# Nanobody substitutions against a bacterial nucleoside phosphorylase

The target is a bacterial pyrimidine/purine nucleoside phosphorylase: MSDKFDNVSVGKKANVFFDGKCVSHSVFFPDGSRKTVGVILPGSQLTFNVGAPELMEITSGTCDVKIAGEAAFKTYTAGTSFKVAENGSFDIHAKDEVNYVCSFG

The starting nanobody, numbered sequentially along its chain: QVQLQESGGGLVQAGGSLRLSCAASGRDSSLYITGWFRKAPGKEREFVAAINWNYGDTYYADSVKGRFAFSRDNAKNTVYLQMNSLKPEDTAVYYCVAVKYFIHAVDYEEDYDYWGQGTQVTVSS

Predicted starting complex, target first:
């Protein structure tokens, strides 16, 4: 529930995707793991096709997410999360400014 | 599996140009991102450029912006990296890289599943 990561390195150059609708920074931890911390702009409707499994934690805002293989969109808000299986995909519809943390593996 | 074949490397004088090619082949060779990393003597491997096939977005390391440009030939499943205004510091082995899915950082080499064997670019002063 911390709103900050301690003792990390941050990639200074942003990752910018989907014509600027998704922006993140890579965050590197002492154990060698990596996360990304980012924002999806309001009104964005994006599709992510992933390789390794991912955990998407919503830290701010409201979005509707449909994970491939599930029947319907579900609403996610701050403090909620969803998992995406290896080689999976999800659609995300940001209702407002959505902040997230993505973890891998 | 996807196989990547680079070509177009060589020796060029500073200020000159080269065009690198990366052709993808093999079963199920649809790609999401194709890009280039380079390894210079005494330096760590570094990101050079990438293109997203779905959106057509291009990404460049700051050191090459304005000098390098992507183009592609969808019929040949090939990308080209036009390298202009070459400098001695561009001397490196250039590796074509690719992945079939979204990656959260185009400059994070561990996210790329497919790697070519590399092509040498040497820029003399």
């Amino acid at each position: 529930m911390s709103d900050k990561f301690d003792n990390v390195s941050v990639g200074k150059k942003a990752n910018v995707f989907f014509d600027g609708k998704c922006v993140s920074h890579s965050v590197f931890f002492p154990d060698g793991s990596r996360k990304t911390v980012g924002v999806i702009l309001p009104g964005s409707q994006l599709t992510f096709n992933v390789g390794a499994p991912e955990l998407m934690e919503i830290t701010s805002g409201t979005c509707d997410v449909k994970i491939a293989g599930e029947a319907a969109f579900k609403t996610y808000t701050a403090g909620t999360s969803f998992k995406v299986a290896e080689n999976g995909s999800f659609d995300i519809h940001a209702k407002d400014e959505v902040n997230y943390v993505c973890s891998f593996g | 599996q996807v196989q990547l074949q680079e070509s177009g490397g060589g020796l060029v004088q500073a200020g000159g140009s080269l065009r690198l090619s990366c052709a993808a082949s093999g079963r199920d060779s649809s790609l999401y991102i194709t890009g280039w990393f380079r390894k210079a003597p005494g330096k760590e491997r570094e990101f050079v450029a990438a293109i997203n096939w779905n959106y057509g977005d291009t990404y460049y390391a700051d050191s090459v912006k304005g000098r390098f440009a992507f183009s592609r030939d969808n019929a040949k499943n090939t990308v080209y990296l036009q390298m202009n205004s070459l400098k001695p510091e561009d001397t490196a082995v250039y590796y074509c890289v690719a992945v079939k899915y979204f990656i959260h950082a185009v400059d994070y080499e561990e996210d790329y599943d497919y790697w070519g064997q590399g092509t040498q670019v040497t820029v003399s002063s």

Nothing here was measured: every structure and every effect on binding is a computed prediction.

## Design 1

The nanobody takes three substitutions: Ile33 to Thr in CDR1, and Asn52 to Thr and Tyr59 to Arg in CDR2. Ile33 and Asn52 have no consistent contact with the target, while Tyr59 hydrogen-bonds to the backbone of target Val16.

The combination is predicted to improve binding and becomes the parent, the best design so far, on which further substitutions are made. Arg59 lies against target Lys13, despite their shared positive charge, and hydrogen-bonds to the backbone of target Ala14. Thr52 grazes target Phe17, and Thr33 makes no lasting contact. The nanobody's unchanged Asp57 now rests on Phe17 and hydrogen-bonds to the backbone of target Phe18 and Asp19. A closer fit of CDR2 may explain the gain, though no single substitution can be credited.

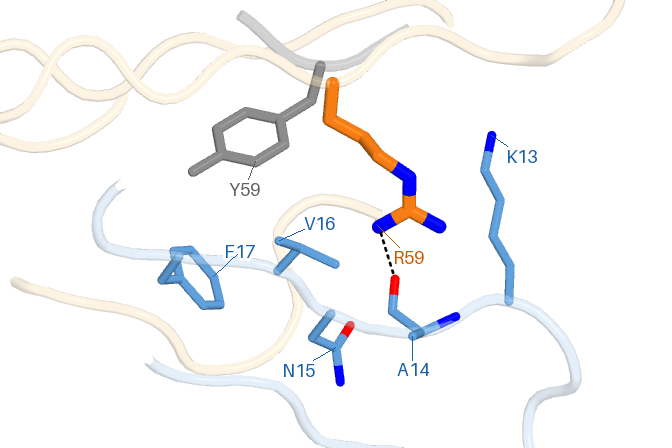
Tyr59 to Arg beside target Lys13 through Phe17, with the old side chain gray, the new one orange and the target's residues blue. Here and below, any dashes link polar atoms that lie close in one sampled model; some don't hold up in repeat predictions, and the text doesn't count them.

## Design 2

Gly56 to Asp and Arg59 to Tyr in CDR2 are combined with Ala105 to Thr in CDR3. Gly56 has no stable contact, Arg59 engages target Lys13 and Ala14, and Ala105 lightly touches target Asn15, Phe17, Ser26 and Arg34.

This design ranks far lower, with no reliable binding pose. The starting nanobody docks with Tyr59, so that reversion alone is an unlikely explanation. Asp56 may strain a turn that needs glycine, or Thr105 may crowd a tight space.

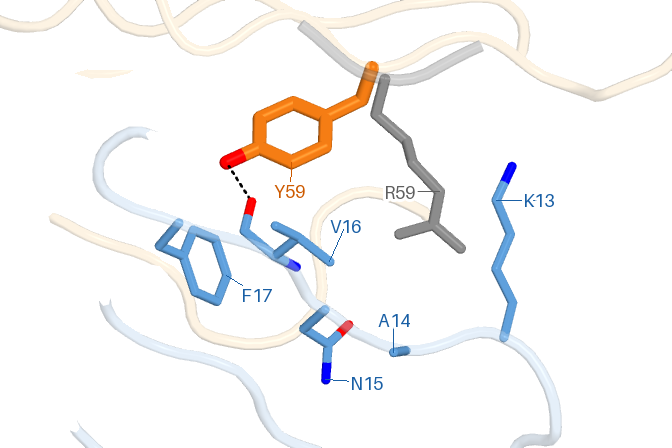
Arg59 to Tyr, shown with target Lys13, Ala14 and Val16.

## Design 3

Trp53 to Leu shrinks a CDR2 side chain that makes no steady contact with the target.

The substitution is predicted to be beneficial, and this design becomes the parent. Leu53 does not engage the target either, so contacts do not explain the gain. An effect on the loop's own shape is possible.

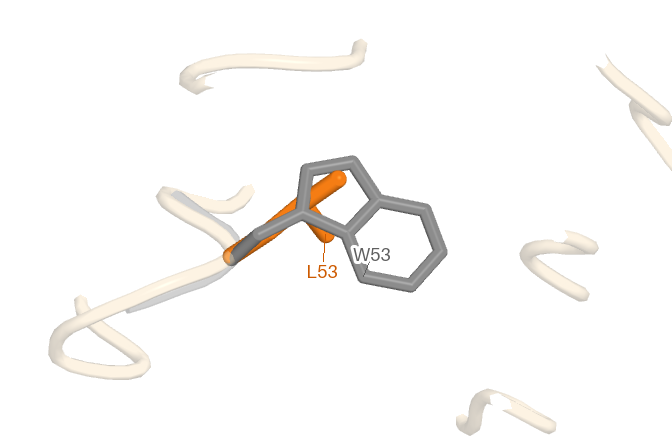
Trp53 to Leu, with no target residue near enough to be drawn.

## Design 4

Asp107 to Asn removes a negative charge from CDR3 while keeping nearly the same shape. Asp107 only brushes target Asn15.

The result is a much poorer predicted binder that cannot be placed confidently on the target. So slight a contact does not account for this. The carboxylate may instead help hold CDR3 in its binding conformation.

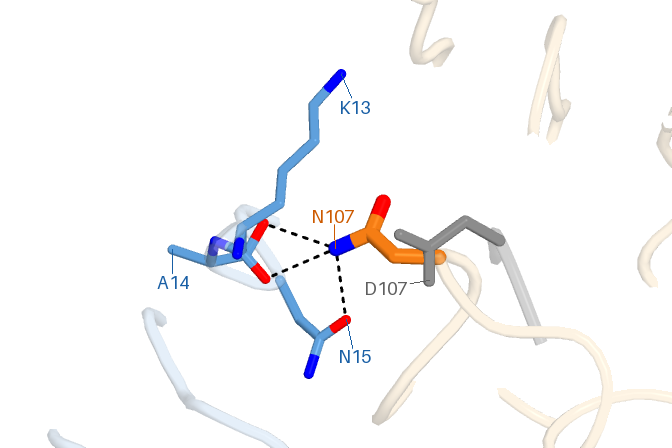
Asp107 to Asn near target Lys13, Ala14 and Asn15.

## Design 5

Asp107 to Leu puts a hydrophobic side chain at the same CDR3 position, where the parent just reaches target Asn15.

Leucine is predicted to be strongly deleterious, and the pose becomes uncertain. Both a polar and a nonpolar replacement of similar size fare badly, which suggests that the charge matters.

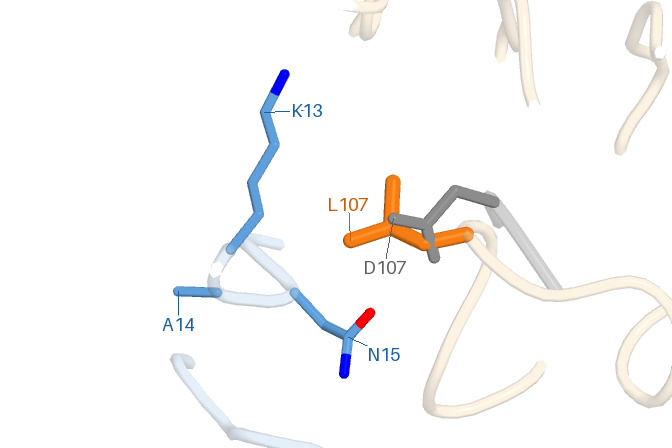
Asp107 to Leu alongside target Lys13, Ala14 and Asn15.

## Design 6

Tyr101 to Ile replaces the CDR3 ring that lies against target Val50 and Gly51.

Predicted binding is severely impaired, and no dependable pose emerges. Glycine has no side chain, so it leaves backbone exposed for a flat ring to cover. Branched isoleucine probably cannot do the same, hydrophobic though it is.

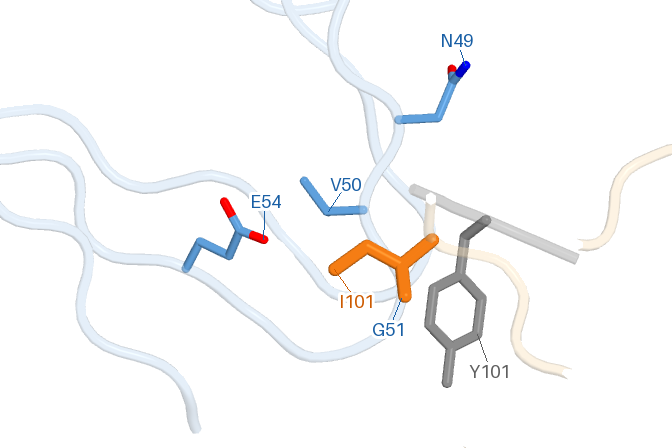
Tyr101 to Ile, with target Asn49, Val50, Gly51 and Glu54.

## Design 7

Ser30 to Lys in CDR1 and Asn54 to Asp in CDR2 add opposite charges at positions with no persistent target contact.

The pair ranks higher, making this design the new parent. Neither new residue engages the target, and the nanobody's Phe102 stops packing against target Phe18. The contacts therefore leave the improvement unexplained, and either substitution could be responsible.

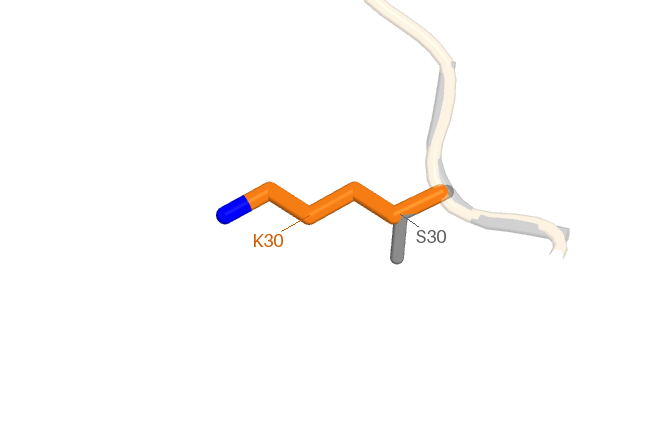
Ser30 to Lys, with no target residue close enough to appear.

## Design 8

Arg59 to Val in CDR2 accompanies Phe102 to Gly and Val106 to Pro in CDR3. Arg59 contacts target Lys13 and Ala14, and Val106 rests on target Phe17. Phe102 packs against target Phe17 and Phe48, and its backbone hydrogen-bonds to that of target Asn49.

This is a far poorer predicted binder, with no trustworthy pose. Glycine removes a ring from an aromatic cluster, proline constrains the loop, and valine lacks arginine's reach. Any of these could contribute.

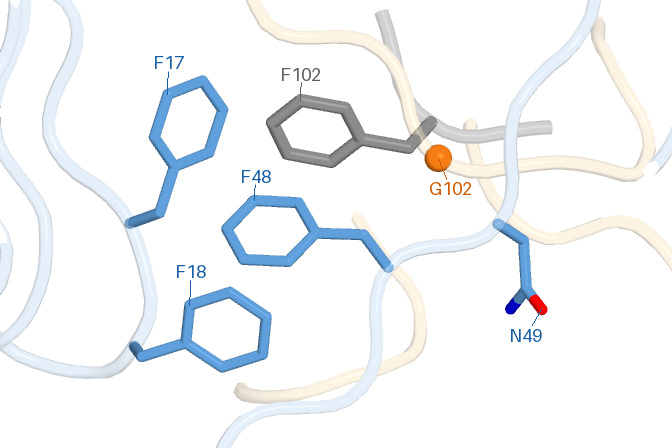
Phe102 to Gly among target Phe17, Phe18, Phe48 and Asn49.

## Design 9

Each CDR takes a substitution: Tyr32 to Thr, Tyr55 to Leu and Asp107 to Leu. Tyr32 skims target Phe18, Thr47 and Asn49, Tyr55 lies on target Phe18 and Asp19, and Asp107 grazes target Asn15.

The design ranks well below the parent, and its placement is unresolved. Leu107 alone was enough for such a drop in design 5, so little can be inferred about either tyrosine.

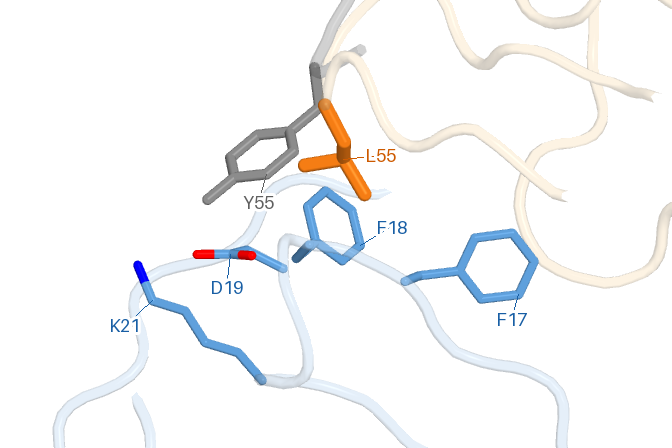
Tyr55 to Leu near target Phe18 and Asp19, with the variant laid onto the parent's pose.

## Design 10

CDR3 receives Tyr101 to Arg, Phe102 to Tyr and Asp111 to Pro. Tyr101 covers target Val50 and Gly51, Phe102 meets target Phe17, Phe48 and Asn49, and Asp111 forms a salt bridge with target Arg34.

Together they are predicted to impair binding heavily, leaving no convincing pose. Charge and a hydroxyl arrive at largely nonpolar contacts, and proline cannot make the salt bridge. These likely costs cannot be separated.

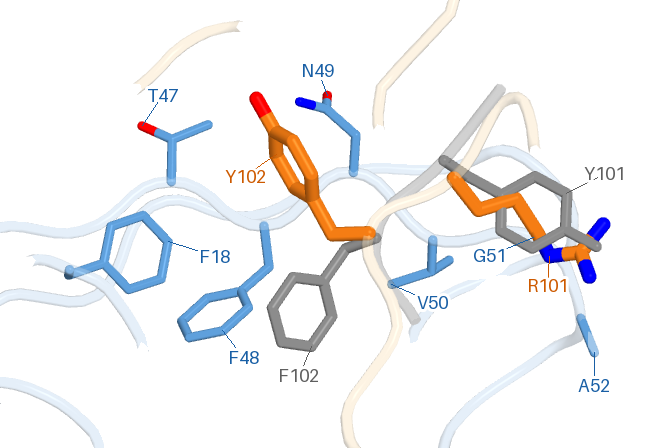
Phe102 to Tyr and Tyr101 to Arg near target Phe48 through Gly51, with the variant overlaid on the parent's pose.

## Design 11

Arg59 to Gln puts a shorter, neutral side chain in CDR2. The arginine lies along target Lys13, close to its positive charge, and hydrogen-bonds to the Ala14 backbone.

The substitution is predicted to be strongly deleterious. The nanobody still docks, but Gln59 only skims target Ala14, Asn15 and Val16. In CDR3, Phe102 regains target Phe18 while His104 loses target Thr36. Arginine's packing and hydrogen bond apparently outweigh any repulsion from Lys13.

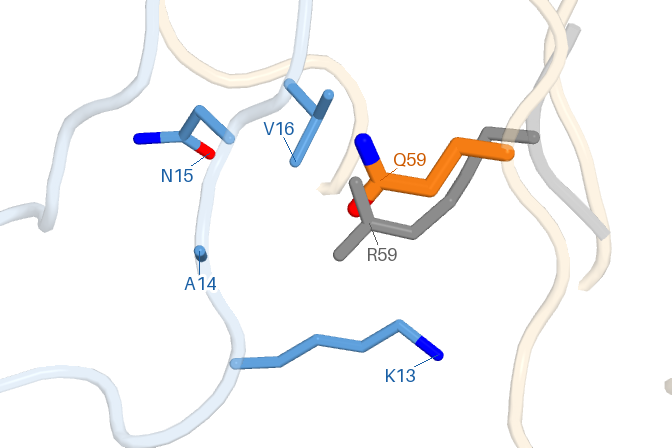
Arg59 to Gln beside target Lys13, Ala14, Asn15 and Val16.

## Design 12

Tyr101 to His and Phe102 to Leu alter neighboring CDR3 rings. The first sits on target Val50 and Gly51, and the second against target Phe17 and Phe48, with a backbone bond to Asn49.

The design falls far down the ranking and has no credible pose. Histidine is smaller and more polar than tyrosine, and leucine has no aromatic face, so either may fit this surface less well.

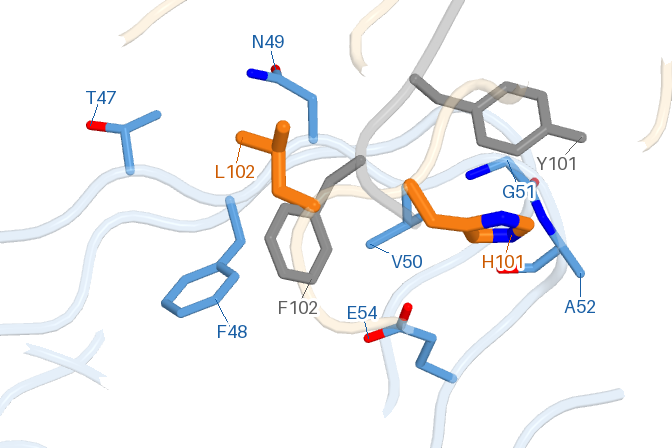
Phe102 to Leu and Tyr101 to His, with target Phe48 through Gly51.

## Design 13

Asp107 to Asn is now made in the parent that carries Leu53, Lys30 and Asp54. The CDR3 aspartate still has only a glancing contact with target Asn15.

As in design 4, this is a much poorer predicted binder with an uncertain pose. The apparent need for the carboxylate holds in both backgrounds.

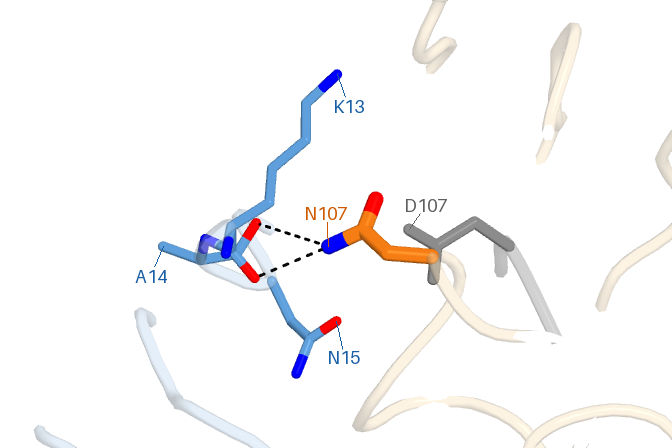
Asp107 to Asn next to target Lys13, Ala14 and Asn15.

## Design 14

Tyr101 to Arg, Val106 to Ser and Tyr108 to Pro all fall in CDR3. In the parent, these residues pack against target Val50 and Gly51, Phe17, and Phe28, respectively.

The set is predicted to be highly deleterious, and no reliable complex forms. Hydrophobic packing is probably weakened along the loop, and proline may also distort it, but the share of each is unknown.

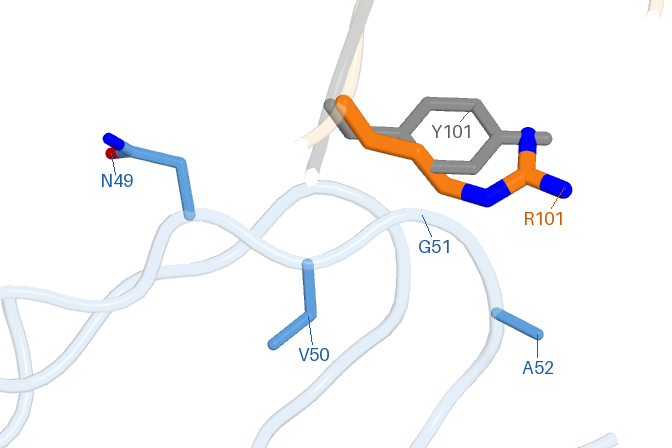
Tyr101 to Arg near target Val50 and Gly51, with the variant superimposed on the parent's pose.

## Design 15

Phe102 to Trp, Val106 to Leu and Asp111 to Ile make CDR3 bulkier and more hydrophobic. Phe102 and Val106 share target Phe17, Phe102 also contacts target Phe48 and Asn49, and Asp111 pairs with target Arg34.

This design ranks much lower and lacks a well-defined pose. The larger side chains may overfill the space around Phe17, although losing the salt bridge could also be the cause.

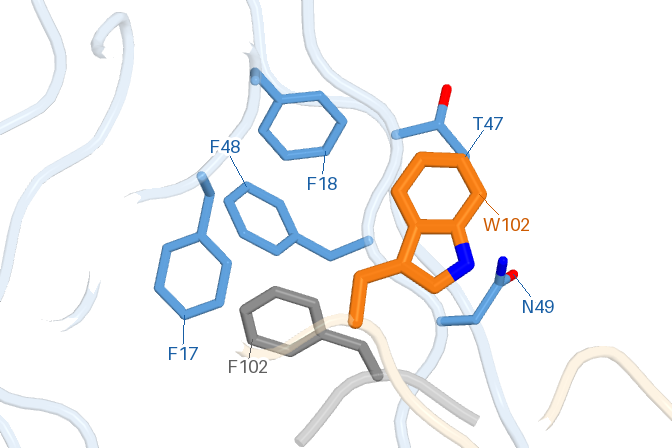
Phe102 to Trp amid target Phe17, Phe18, Phe48 and Asn49.

## Design 16

Arg59 to Pro replaces the CDR2 side chain that reaches target Lys13 and the Ala14 backbone.

Proline is predicted to impair binding sharply. The complex persists, but Pro59 has no lasting target contact. As with Gln59, the nanobody's Phe102 picks up target Phe18 and its His104 loses target Thr36. The repeated pattern suggests that Arg59 helps set how the whole nanobody sits.

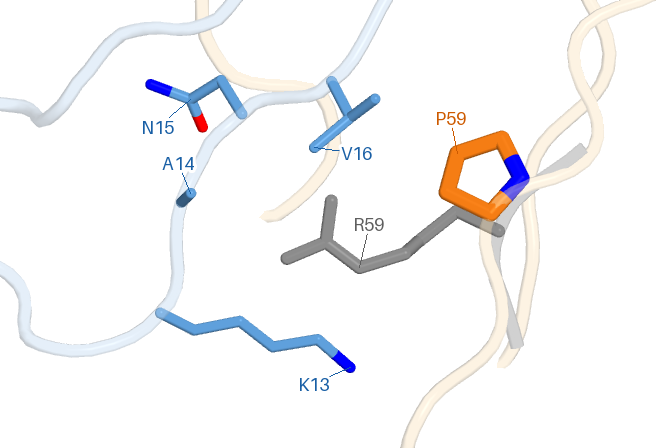
Arg59 to Pro, shown with target Lys13 through Val16.

## Design 17

His104 to Phe and Asp111 to Gly change two polar CDR3 residues. His104 packs against target Thr36, Glu54, Cys102 and Phe104, hydrogen-bonds to Glu54, and bonds through its backbone to target Asn15. Asp111 makes the salt bridge to target Arg34.

The outcome is a far poorer predicted binder whose position is left in doubt. A phenyl ring cannot hydrogen-bond to Glu54, and glycine cannot pair with Arg34. Either loss might be enough.

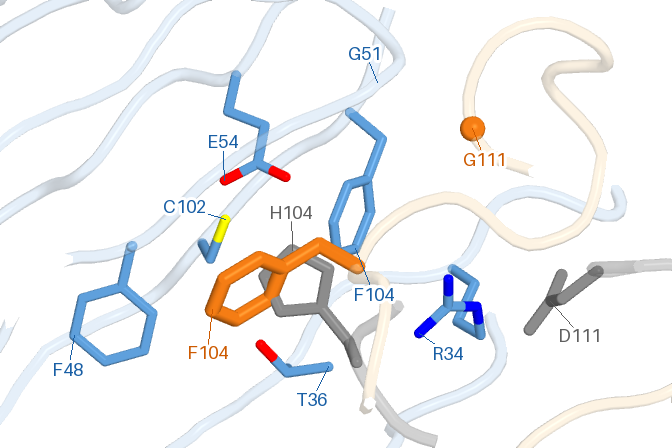
His104 to Phe and Asp111 to Gly, with target Arg34, Thr36, Glu54, Cys102 and Phe104.

## Design 18

Tyr55 to Arg in CDR2 is paired with Tyr101 to Leu in CDR3. Tyr55 rests on target Phe18 and Asp19, and Tyr101 on target Val50 and Gly51.

The pair is predicted to be very deleterious, with no secure pose. Leu101 probably shares the shortcoming of Ile101, the lack of a flat ring, so the effect of Arg55 stays unknown.

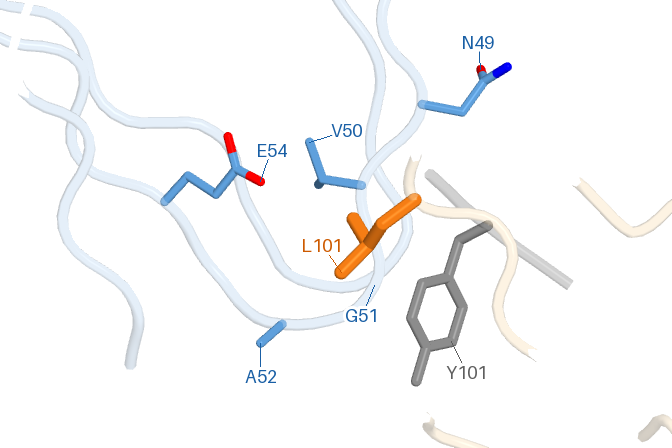
Tyr101 to Leu beside target Asn49, Val50 and Gly51.

## Design 19

Tyr101 to Arg, Ile103 to Tyr and Val106 to Glu are combined in CDR3. Tyr101 lies over target Val50 and Gly51, while Ile103 grazes target Phe17 and Val106 packs against it.

The design ranks far below the parent and cannot be docked with confidence. Glutamate is likely a poor partner for the nonpolar Phe17, but every design lacking Tyr101 drops this way, so the other substitutions cannot be judged separately.

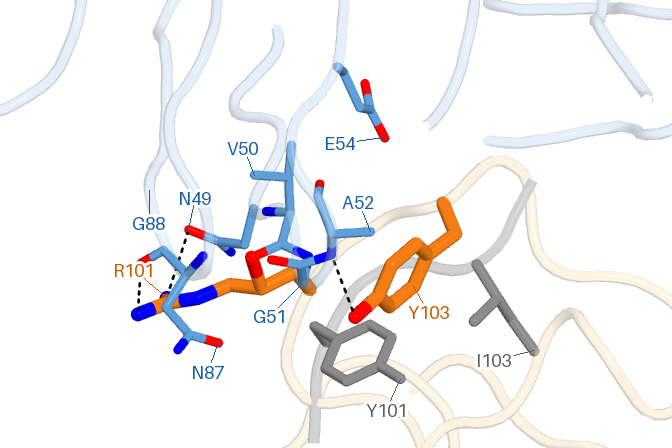
Tyr101 to Arg and Ile103 to Tyr, with target Val50, Gly51, Glu54, Asn87 and Gly88.

## The final design

Design 7 is the best overall. It carries Ser30 to Lys, Ile33 to Thr, Asn52 to Thr, Trp53 to Leu, Asn54 to Asp and Tyr59 to Arg. It is a far better predicted binder than the starting nanobody, and its interface is modelled with confidence.

Its sequence is: QVQLQESGGGLVQAGGSLRLSCAASGRDSKLYTTGWFRKAPGKEREFVAAITLDYGDTRYADSVKGRFAFSRDNAKNTVYLQMNSLKPEDTAVYYCVAVKYFIHAVDYEEDYDYWGQGTQVTVSS

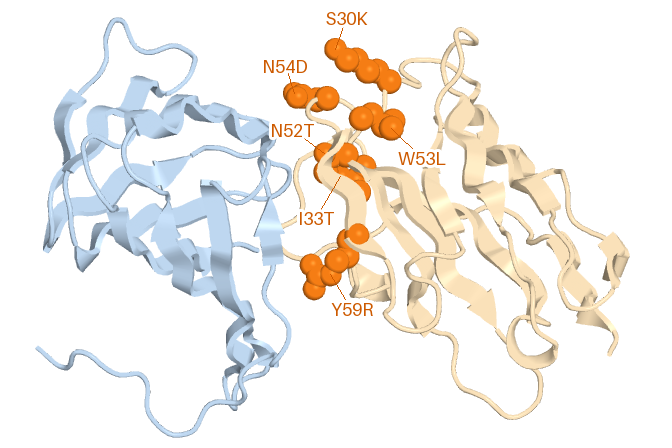
The final complex, with the target pale blue, the nanobody pale orange and the side chains that differ from the start as orange spheres.

## What this target wants from a binder

The predictions favor keeping CDR3 intact. Tyr101 supplies a flat ring over target Val50 and Gly51. Phe102 provides an aromatic partner for target Phe17 and Phe48, plus a backbone bond to the strand at Asn49. His104 offers a ring that can hydrogen-bond to target Glu54. Compact, nonpolar Val106 meets target Phe17, aromatic Tyr108 meets target Phe28, and acidic Asp111 pairs with target Arg34. Asp107 seems to need its charge despite hardly touching the target. Only Tyr101 and Asp107 were changed alone in this loop, so the other preferences are less certain.

In CDR2, the predictions favor long, hydrogen-bonding Arg59 beside target Lys13 and Ala14, with framework Asp62 forming a salt bridge to that lysine. Thr52 and Asp57 pack on target Phe17, Asp57 bonds to the backbone of Phe18 and Asp19, and the Tyr55 ring rests on that same loop.

The predictions argue against replacing the ring at 101, neutralizing 107, shortening 59, or making several CDR3 substitutions at once. The predicted gains all come from CDR1 and CDR2, often at positions that make no steady contact with the target.